A lysine on a surface loop marks the binding site on the ribonuclease VapC from Gammaproteobacteria. It offers a partner both a long hydrocarbon stem to lie against and a charged tip to pair with. The partner here is a 76-residue minibinder.

Target sequence: MRYLLDTNIVIAAIKKQPAVLTKMADIQTSNLILSPIVLGELELGVLKSKWQKANAERLLIIKKRLPLIPLNAETSYHYGKLRAQLELQGTPIGANDYWIAAHTISLHAVLVTGNIREFARVENLQIENWLEL

Starting binder: QEVSEEFAPALEDLFELLAEAHADGDKRAKEIFKDIIEILEKESKKNKKSGSYFDEPNSKADKAILKIFKKYKKEN

Folding the sequences together gives this model.
């Protein structure tokens, strides 16, 4: 089973939060995957931080260790489908969150996020929150 | 004791330990990881600030992790 890590989970791992590290310890690193959307948010977060050099080096370790899985046509199909459904229901989510959810679904993965409320609106998305225990 | 000048080495050592624990079912790597988690839990209780943004590196935790890792490398 592959686990796609949302931005807040990767930051928690970099900050060595015990709950996140304990969960990662039970999963092979090849099954802890990154989306390019999440990596883009991490790159922005580094550039906005006070300790840019130190945080860039921490992010480099993540980029070196965790597989980066590209988007493809199947991702785009799921993006259109889930976004159309959520817009028709009047329950939109964040612009990047549509892509993160679509990427997770297309890979048959589990999304790991602290933003349960936002992603729970997406049908057929498996979600775990490692920030709780 | 080695001072973590860039804070990255402690994180890299932690990921290497995770890989060793998974690759061969290394009992020793799992035990060392648990010791590191105990230190991090103590540091987390002292630090009430938490968030999903990059912040200041924690050099005390990094030094403690590096010390444990040096002991592990000697015995391996």
């Amino acid at each position: 089973m592959r686990y796609l890590l949302d931005t807040n989970i990767v930051i928690a791992a970099i900050k060595k939060q015990p709950a996140v590290l304990t969960k990662m310890a039970d999963i092979q690193t090849s099954n802890l995957i990154l989306s390019p959307i999440v990596l883009g948010e991490l790159e922005l977060g580094v550039l906005k931080s006070k300790w840019q050099k130190a945080n860039a080096e921490r992010l480099l370790i993540i980029k070196k260790r965790l597989p980066l899985i590209p988007l493809n046509a199947e991702t785009s199909y799921h993006y259109g489908k889930l976004r159309a459904q959520l817009e028709l229901q009047g329950t939109p989510i964040g612009a990047n969150d549509y892509w993160i959810a679509a990427h997770t679904i297309s890979l048959h993965a589990v999304l790991v996020t602290g933003n349960i409320r936002e992603f729970a609106r997406v049908e057929n998305l498996q979600i775990e929150n490692w920030l709780e225990l | 004791q080695e001072v973590s000048e860039e804070f990255a080495p402690a994180l890299e050592d932690l990921f290497e330990l995770l890989a060793e624990a998974h690759a061969d079912g290394d009992k020793r790597a799992k035990e060392i990881f648990k010791d590191i988690i105990e230190i991090l839990e103590k540091e987390s209780k002292k630090n009430k600030k938490s968030g999903s943004y990059f912040d200041e590196p924690n050099s005390k935790a990094d030094k403690a992790i590096l010390k444990i890792f040096k002991k592990y490398k000697k015995e391996n």

All structures, and every judgment that a mutation helps, harms or preserves binding, are computed rather than measured.

In the starting model, that lysine, target Lys16, is surrounded by binder Leu11, Leu14, Leu40 and Ile65 and forms a salt bridge with binder Asp62. The binder's first two helices cover neighboring hydrophobic surface, including target Pro18, Leu21, Ala25 and Ile61, while a long binder loop reaches toward target Val46 and Trp51. Each design is made from the best binder so far, called the current lead.

## Design 1: Glu12Asp

Introduced into the starting binder, Glu12Asp produces essentially no change in predicted binding. On the first helix, the glutamate rests against target Ile61 and pairs with Lys64. The shorter aspartate keeps both contacts and adds a salt bridge and a backbone hydrogen bond to target Arg65. These bring no evident benefit, perhaps because water competes for the charged groups. The starting binder remains the lead.

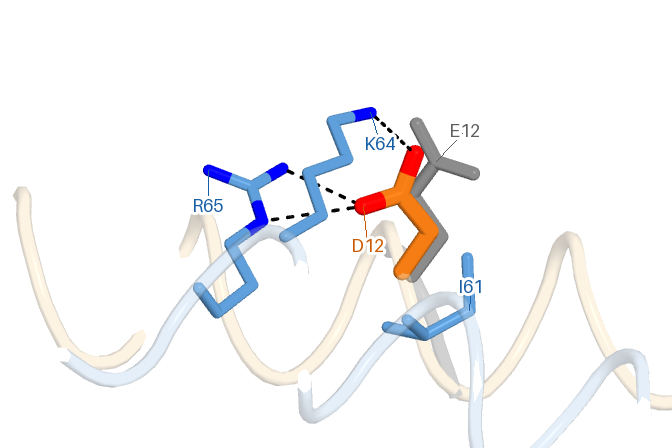
Glu12Asp, with the old side chain in gray, the new one in orange, and target Ile61, Lys64 and Arg65 in blue. Throughout, dashed lines are the polar contacts of just the one model drawn; the description keeps to bonds found in a majority of the models.

## Design 2: Leu18Met

Computed against the current lead, Leu18Met is positive for binding. The leucine, on the first helix, meets only target Ala25, whereas methionine also reaches Leu21 and Met24. Its longer, flexible chain probably follows this hydrophobic surface better. Nearby, binder Phe33 gains target Thr22 and binder Phe15 gives up target Met24. The mutation is carried forward.

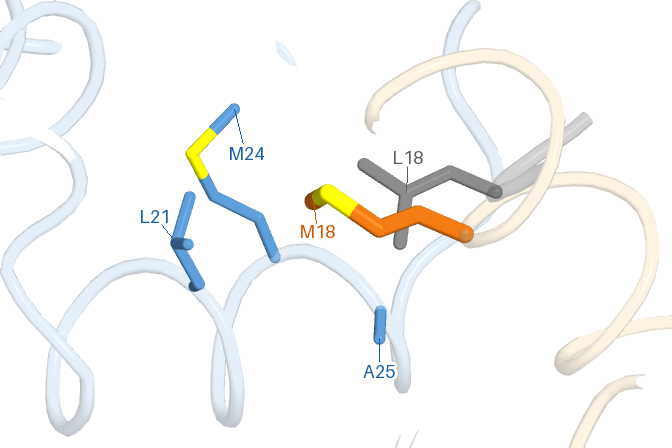
Leu18Met beside target Leu21, Met24 and Ala25.

## Design 3: Phe54Leu

When Phe54Leu is applied, predicted binding should persist about unchanged. This loop phenylalanine sits among target Ile11, Ile14, Leu42, Gly45, Val46 and Asn55, of which leucine retains only Ile14 and Asn55. The contacts do not explain why so much packing can be lost at so little cost. The lead keeps Phe54.

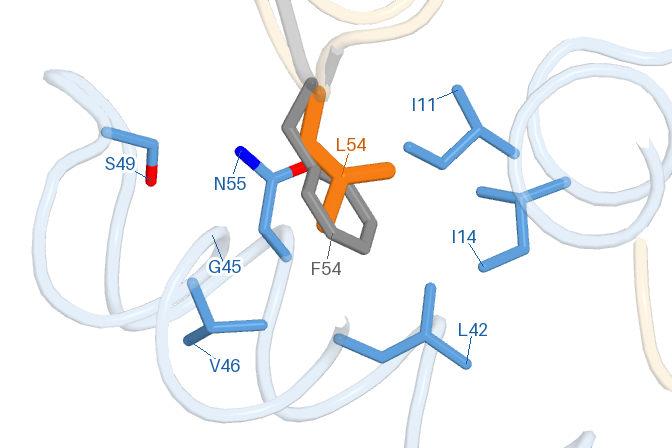
Phe54Leu among target Ile11, Ile14, Leu42, Gly45, Val46 and Asn55.

## Design 4: Leu40Tyr

One would expect the Leu40Tyr variant to bind more weakly than the current lead. From the second helix, leucine touches target Lys16 and Pro18. Tyrosine keeps only Lys16, although binder Phe15 regains target Met24. A broad ring with a polar tip may fit beside the lysine stem less well than a compact aliphatic group. Leu40 stays.

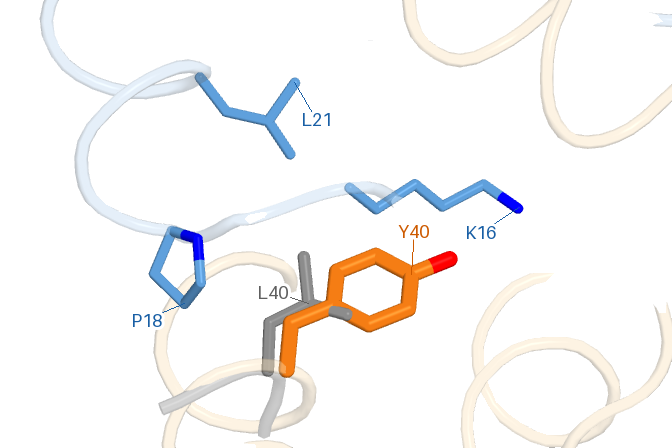
Leu40Tyr near target Lys16, Pro18 and Leu21.

## Design 5: Met18Ala

Introducing Met18Ala lowers the binder's predicted affinity. Alanine still touches target Ala25 but falls short of Leu21 and Met24, and binder Phe33 loses target Thr22. The contacts that arrived with methionine thus leave with it, which supports the inference that reach matters here. Met18 is retained.

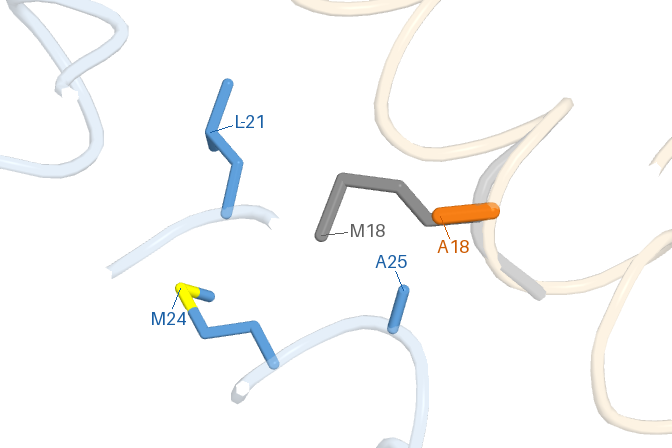
Met18Ala facing target Leu21, Met24 and Ala25.

## Design 6: Glu16Asp and His22Ser

Introduced together, Glu16Asp and His22Ser produce a gain in predicted binding. Both lie on the first helix. Aspartate preserves the glutamate's salt bridge to target Arg65. The histidine lies against target Ile27 and Gln28 and hydrogen-bonds to the backbone of Ala25, while serine merely grazes Ala25. This thinner contact does not account for the gain, and neither mutation can be credited alone. Both enter the lead.

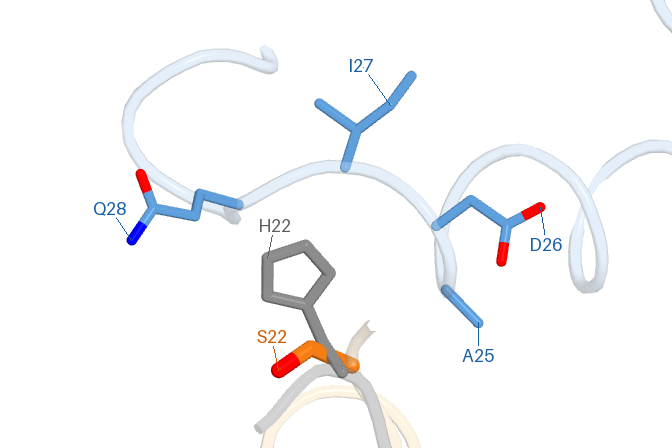
His22Ser alongside target Ala25, Asp26, Ile27 and Gln28.

## Design 7: Ala21Ile, Ser44Arg and Glu56Lys

The computed outcome of Ala21Ile, Ser44Arg and Glu56Lys is positive for binding. Each position keeps its partner: residue 21 on the first helix brushes target Ala25, residue 44 on the second rests on target Pro18, and loop residue 56 lies against target Trp51. Elsewhere, binder Ser22 now touches target Ile27 and hydrogen-bonds to its backbone, binder Phe15 gains target Ala13, and binder Leu40 loses target Pro18.

Arginine offers proline a longer surface, and lysine can interact favorably with an aromatic ring, but the individual contributions cannot be separated. All three mutations are kept.

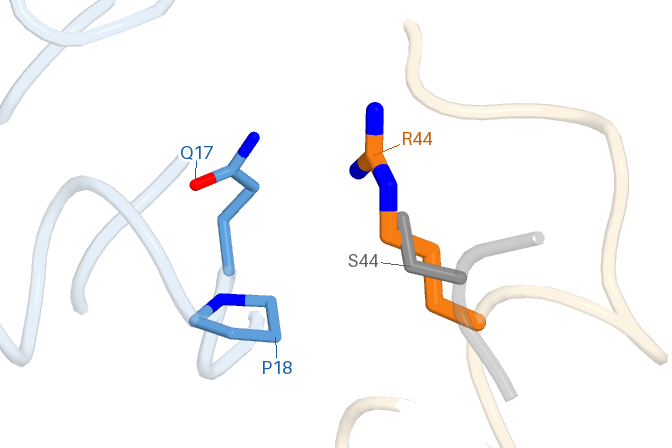
Ser44Arg next to target Gln17 and Pro18.

## Design 8: Glu12Asp in a new background

When Glu12Asp is applied to this lead, modelled binding remains about the same. The glutamate here pairs only with target Arg65. Aspartate keeps that pairing and adds a backbone hydrogen bond to Arg65, a salt bridge to target Lys64 and contact with Ile61. Packing shifts elsewhere, with binder Pro57 gaining target Arg58 and binder Ile65 leaving target Lys16. Again the extra polar contacts bring no advantage, and Glu12 stays.

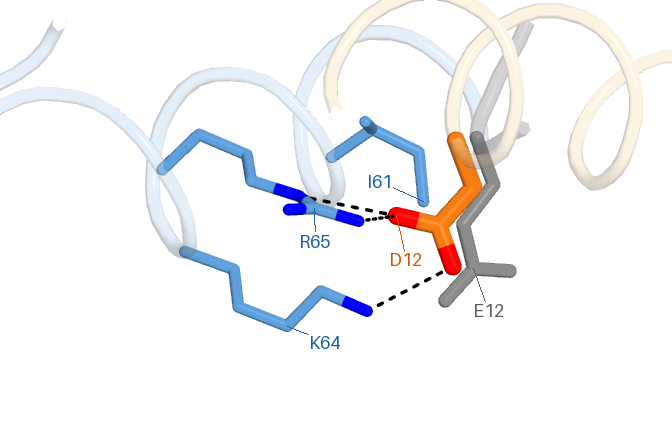
Glu12Asp with target Ile61, Lys64 and Arg65.

## Design 9: Asp55Pro and Pro57Lys

One would expect the variant with Asp55Pro and Pro57Lys to bind far more weakly. In the lead's loop, Asp55 makes a backbone hydrogen bond to target Arg58, and Pro57 skims target Ala54 and Arg58. The variant cannot be placed reliably on the target, so its contacts are unknown. Because proline restricts the backbone, adding one and removing another may reshape the loop. Neither mutation is kept.

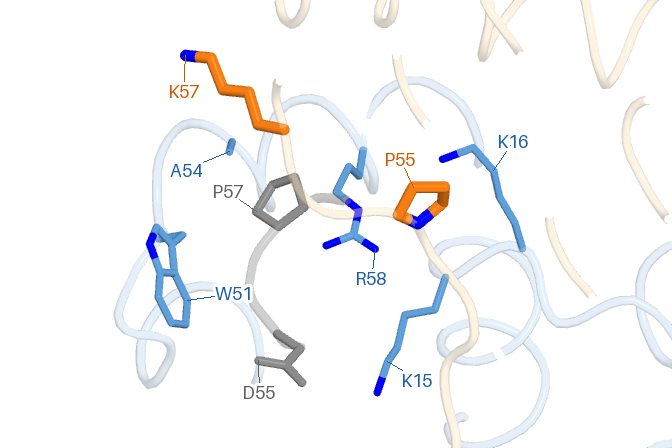
Asp55Pro and Pro57Lys laid onto the earlier design's pose, near target Lys15, Trp51, Ala54 and Arg58.

## Design 10: Leu40Asp

Introducing Leu40Asp sharply lowers predicted affinity. Leucine lies against target Lys16, and with aspartate no dependable bound arrangement emerges. An acid might seem a natural partner for lysine, but this position probably serves the hydrocarbon stem, where burying a charge is costly. Together with the tyrosine result, this suggests a preference for a compact nonpolar side chain. The lead is unchanged.

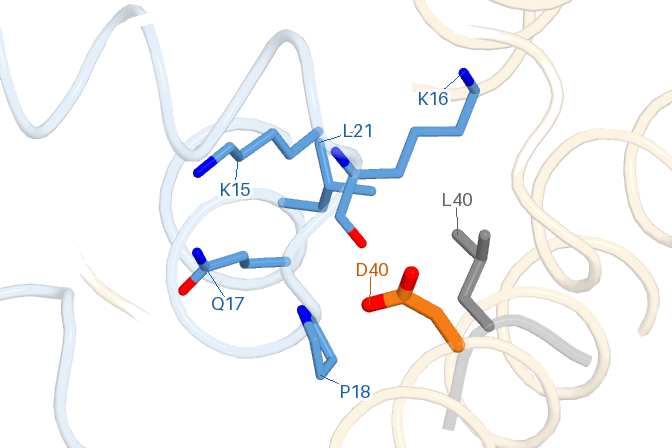
Leu40Asp near target Lys15, Lys16, Gln17, Pro18 and Leu21.

## Design 11: Phe15Asn

Introduced into the current lead, Phe15Asn produces a large loss in predicted binding. The ring projects from the first helix to meet target Ala13, Ile61, Ile62 and Arg65. With asparagine, the binder's position on the target becomes uncertain. A small polar amide presumably cannot replace the ring on this largely hydrophobic patch. Phe15 is retained.

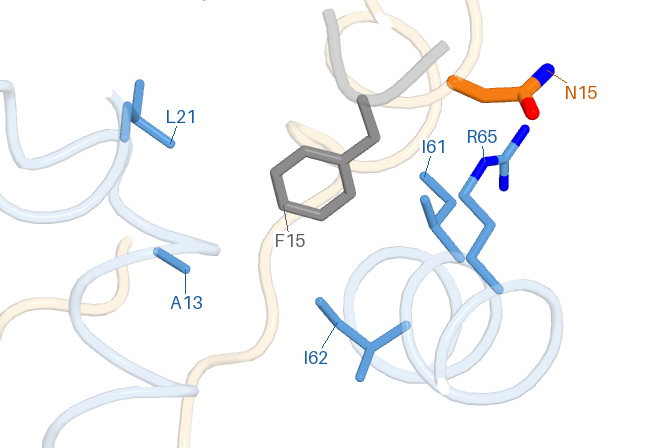
Phe15Asn laid onto the earlier design's pose, among target Ala13, Leu21, Ile61, Ile62 and Arg65.

## Design 12: Tyr53Gly

Computed against the current lead, Tyr53Gly is favorable for binding. This loop residue hydrogen-bonds to target Lys15 through its backbone, so the bond survives removal of the ring. Binder Asp55 gains a salt bridge with target Arg58 and binder Phe7 gains target Ala54 and Glu57, while binder Ser52 leaves target Asn8. Glycine's flexibility may let the binder settle more comfortably. This design becomes the lead.

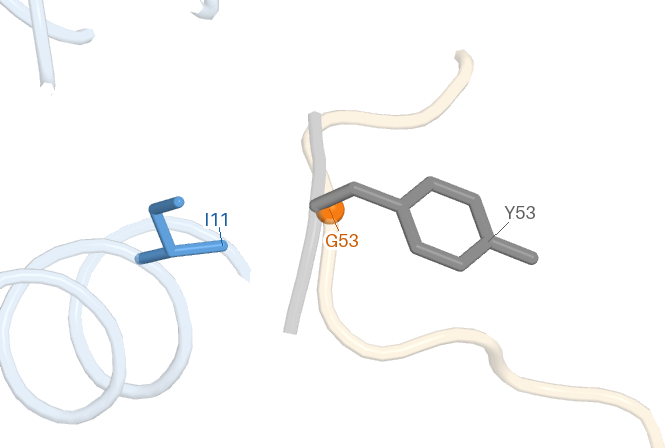
Tyr53Gly with target Ile11.

## Design 13: Leu14Phe, Phe54Tyr and Lys56Ala

When Leu14Phe, Phe54Tyr and Lys56Ala are applied, binding is predicted to weaken greatly. On the first helix, Phe14 keeps target Lys16 and adds Leu21. In the loop, Ala56 still touches target Trp51, while Tyr54 loses target Ile14 and trades side-chain contact with Leu42 for a hydrogen bond to its backbone. Among other shifts, binder Leu11 leaves target Lys16.

A hydroxyl in a hydrophobic pocket, crowding near the lysine or poorer coverage of the tryptophan could each contribute. The whole set is dropped.

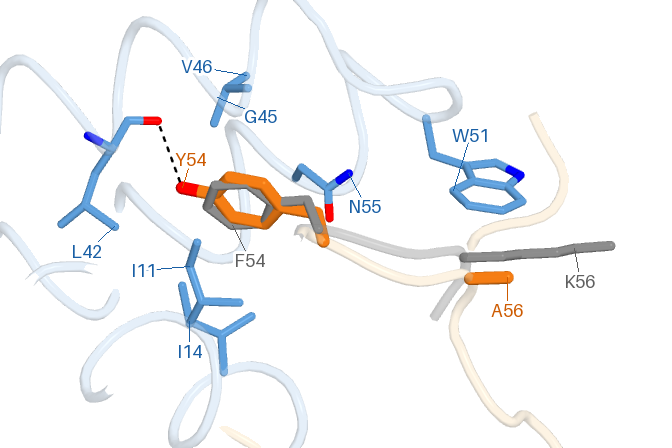
Phe54Tyr and Lys56Ala with target Ile11, Ile14, Leu42, Val46, Trp51 and Asn55.

## Design 14: Met18Tyr, Asp55Met and Lys56Tyr

One would expect the combination of Met18Tyr, Asp55Met and Lys56Tyr to bind much more weakly than the lead. It replaces the methionine spanning target Leu21, Met24 and Ala25, the aspartate paired with target Arg58, and the lysine on target Trp51. No trustworthy model of the complex results. Lost charge pairing and added bulk are both plausible causes, and none of the mutations is carried forward.

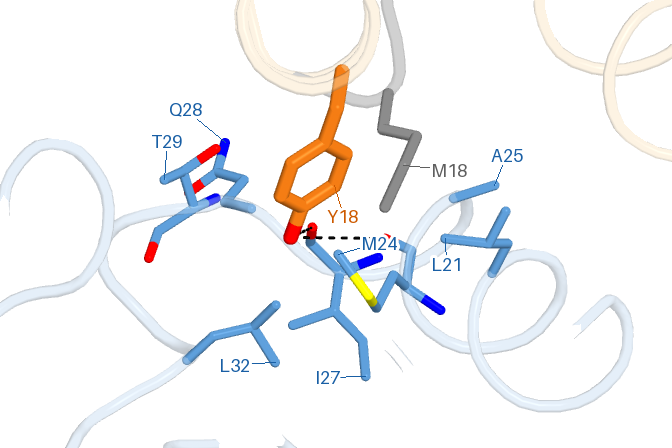
Met18Tyr near target Leu21, Met24, Ala25 and Ile27.

## Design 15: Leu14Glu

Introducing Leu14Glu greatly lowers computed affinity. The leucine flanks target Lys16, and the glutamate variant finds no well-defined position on the target. As at binder position 40, the likely explanation is that a carboxylate cannot substitute for nonpolar cover along the lysine's stem. Leu14 stays.

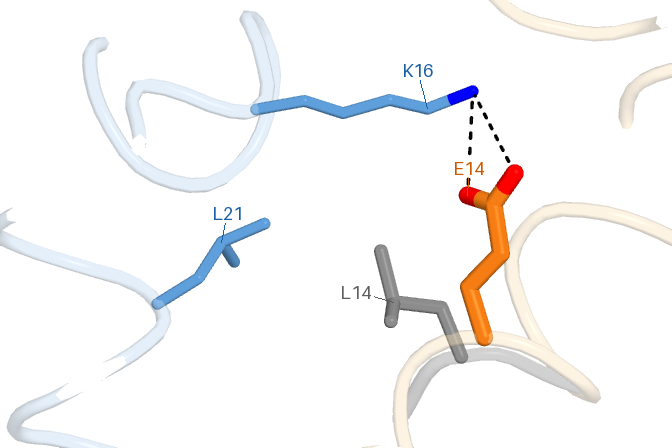
Leu14Glu beside target Lys16 and Leu21.

## Design 16: Gly51Ile

Introduced into the current lead, Gly51Ile produces a loss in predicted binding. The loop's backbone hydrogen bond to target Lys15 persists, but contacts along the first helix change. Binder Phe7 loses target Ala54, Glu57 and Arg58, while binder Leu11, Glu12 and Leu14 gain target Ile14, Arg65 and Leu21, respectively. A branched residue may stiffen the loop and alter how the binder sits. Gly51 is kept.

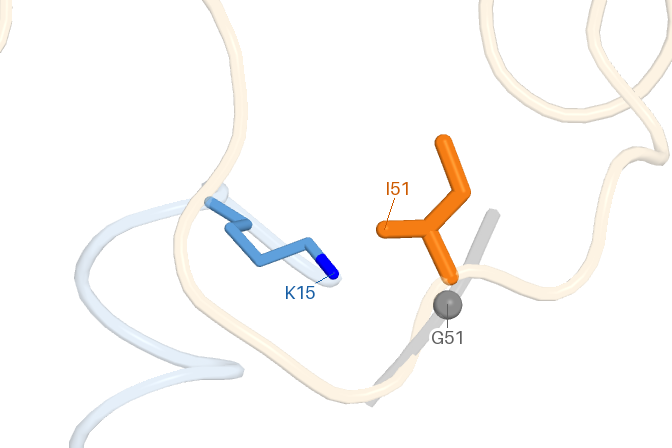
Gly51Ile next to target Lys15.

## Design 17: Ile68Thr

The computed outcome of Ile68Thr is positive for binding. Neither residue at this third-helix position makes lasting contact with the target, and the only contact gained is between binder Leu14 and target Leu21. That contact also appears in designs predicted to bind more weakly, so it does not by itself explain the gain. The mutation is kept.

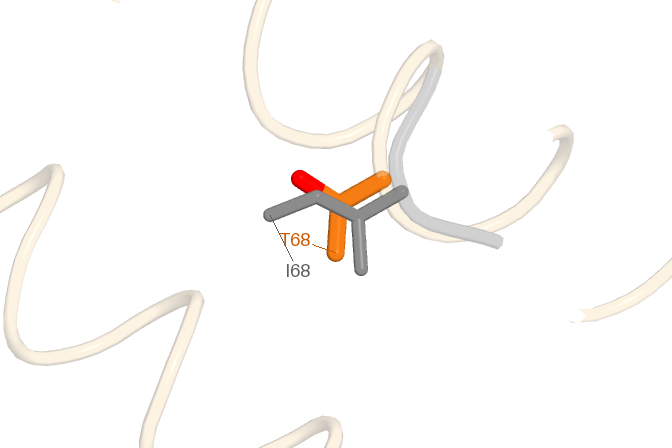
Ile68Thr, with no target residue close enough to be drawn.

## What the site asks of a binder

Design 17 is the best overall and is predicted to bind far better than the starting binder. It carries Glu16Asp, Leu18Met, Ala21Ile, His22Ser, Ser44Arg, Tyr53Gly, Glu56Lys and Ile68Thr.

Final binder: QEVSEEFAPALEDLFDLMAEISADGDKRAKEIFKDIIEILEKERKKNKKSGSGFDKPNSKADKAILKTFKKYKKEN

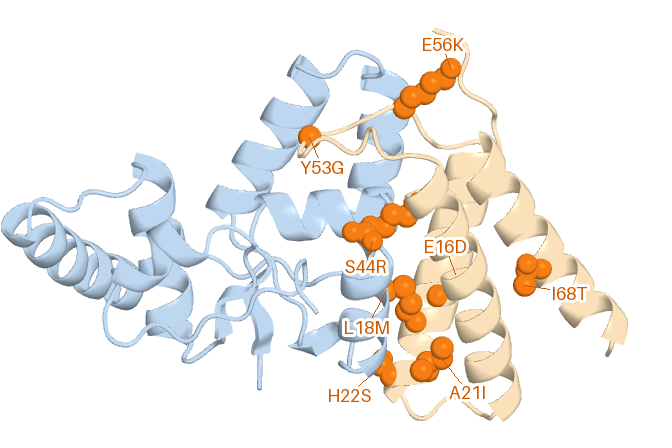
The final complex, with the target in pale blue, the binder in pale orange and the side chains that differ from the start as orange spheres.

The predictions favor a hydrophobic center built from the first two helices. Binder positions 14 and 40 do best with leucine against target Lys16, leaving its charge to binder Asp62. Position 15 favors a large nonpolar ring against target Ile61 and Ile62, and position 18 favors methionine over leucine or alanine for spanning target Leu21, Met24 and Ala25.

In the binder's loop, they favor glycine at positions 51 and 53, whose backbones bond to target Lys15, and accept either phenylalanine or leucine at 54. The best design also holds Asp55 against target Arg58, Lys56 against target Trp51 and Pro57 against target Ala54, although these positions are varied only in combinations. Either acid serves at position 12.

The changes to avoid, by these predictions, are acids at binder positions 14 and 40, tyrosine at 40, a small polar residue at 15, a short side chain at 18, a bulky branched one at 51, and the paired change that moves the loop's proline from 57 to 55.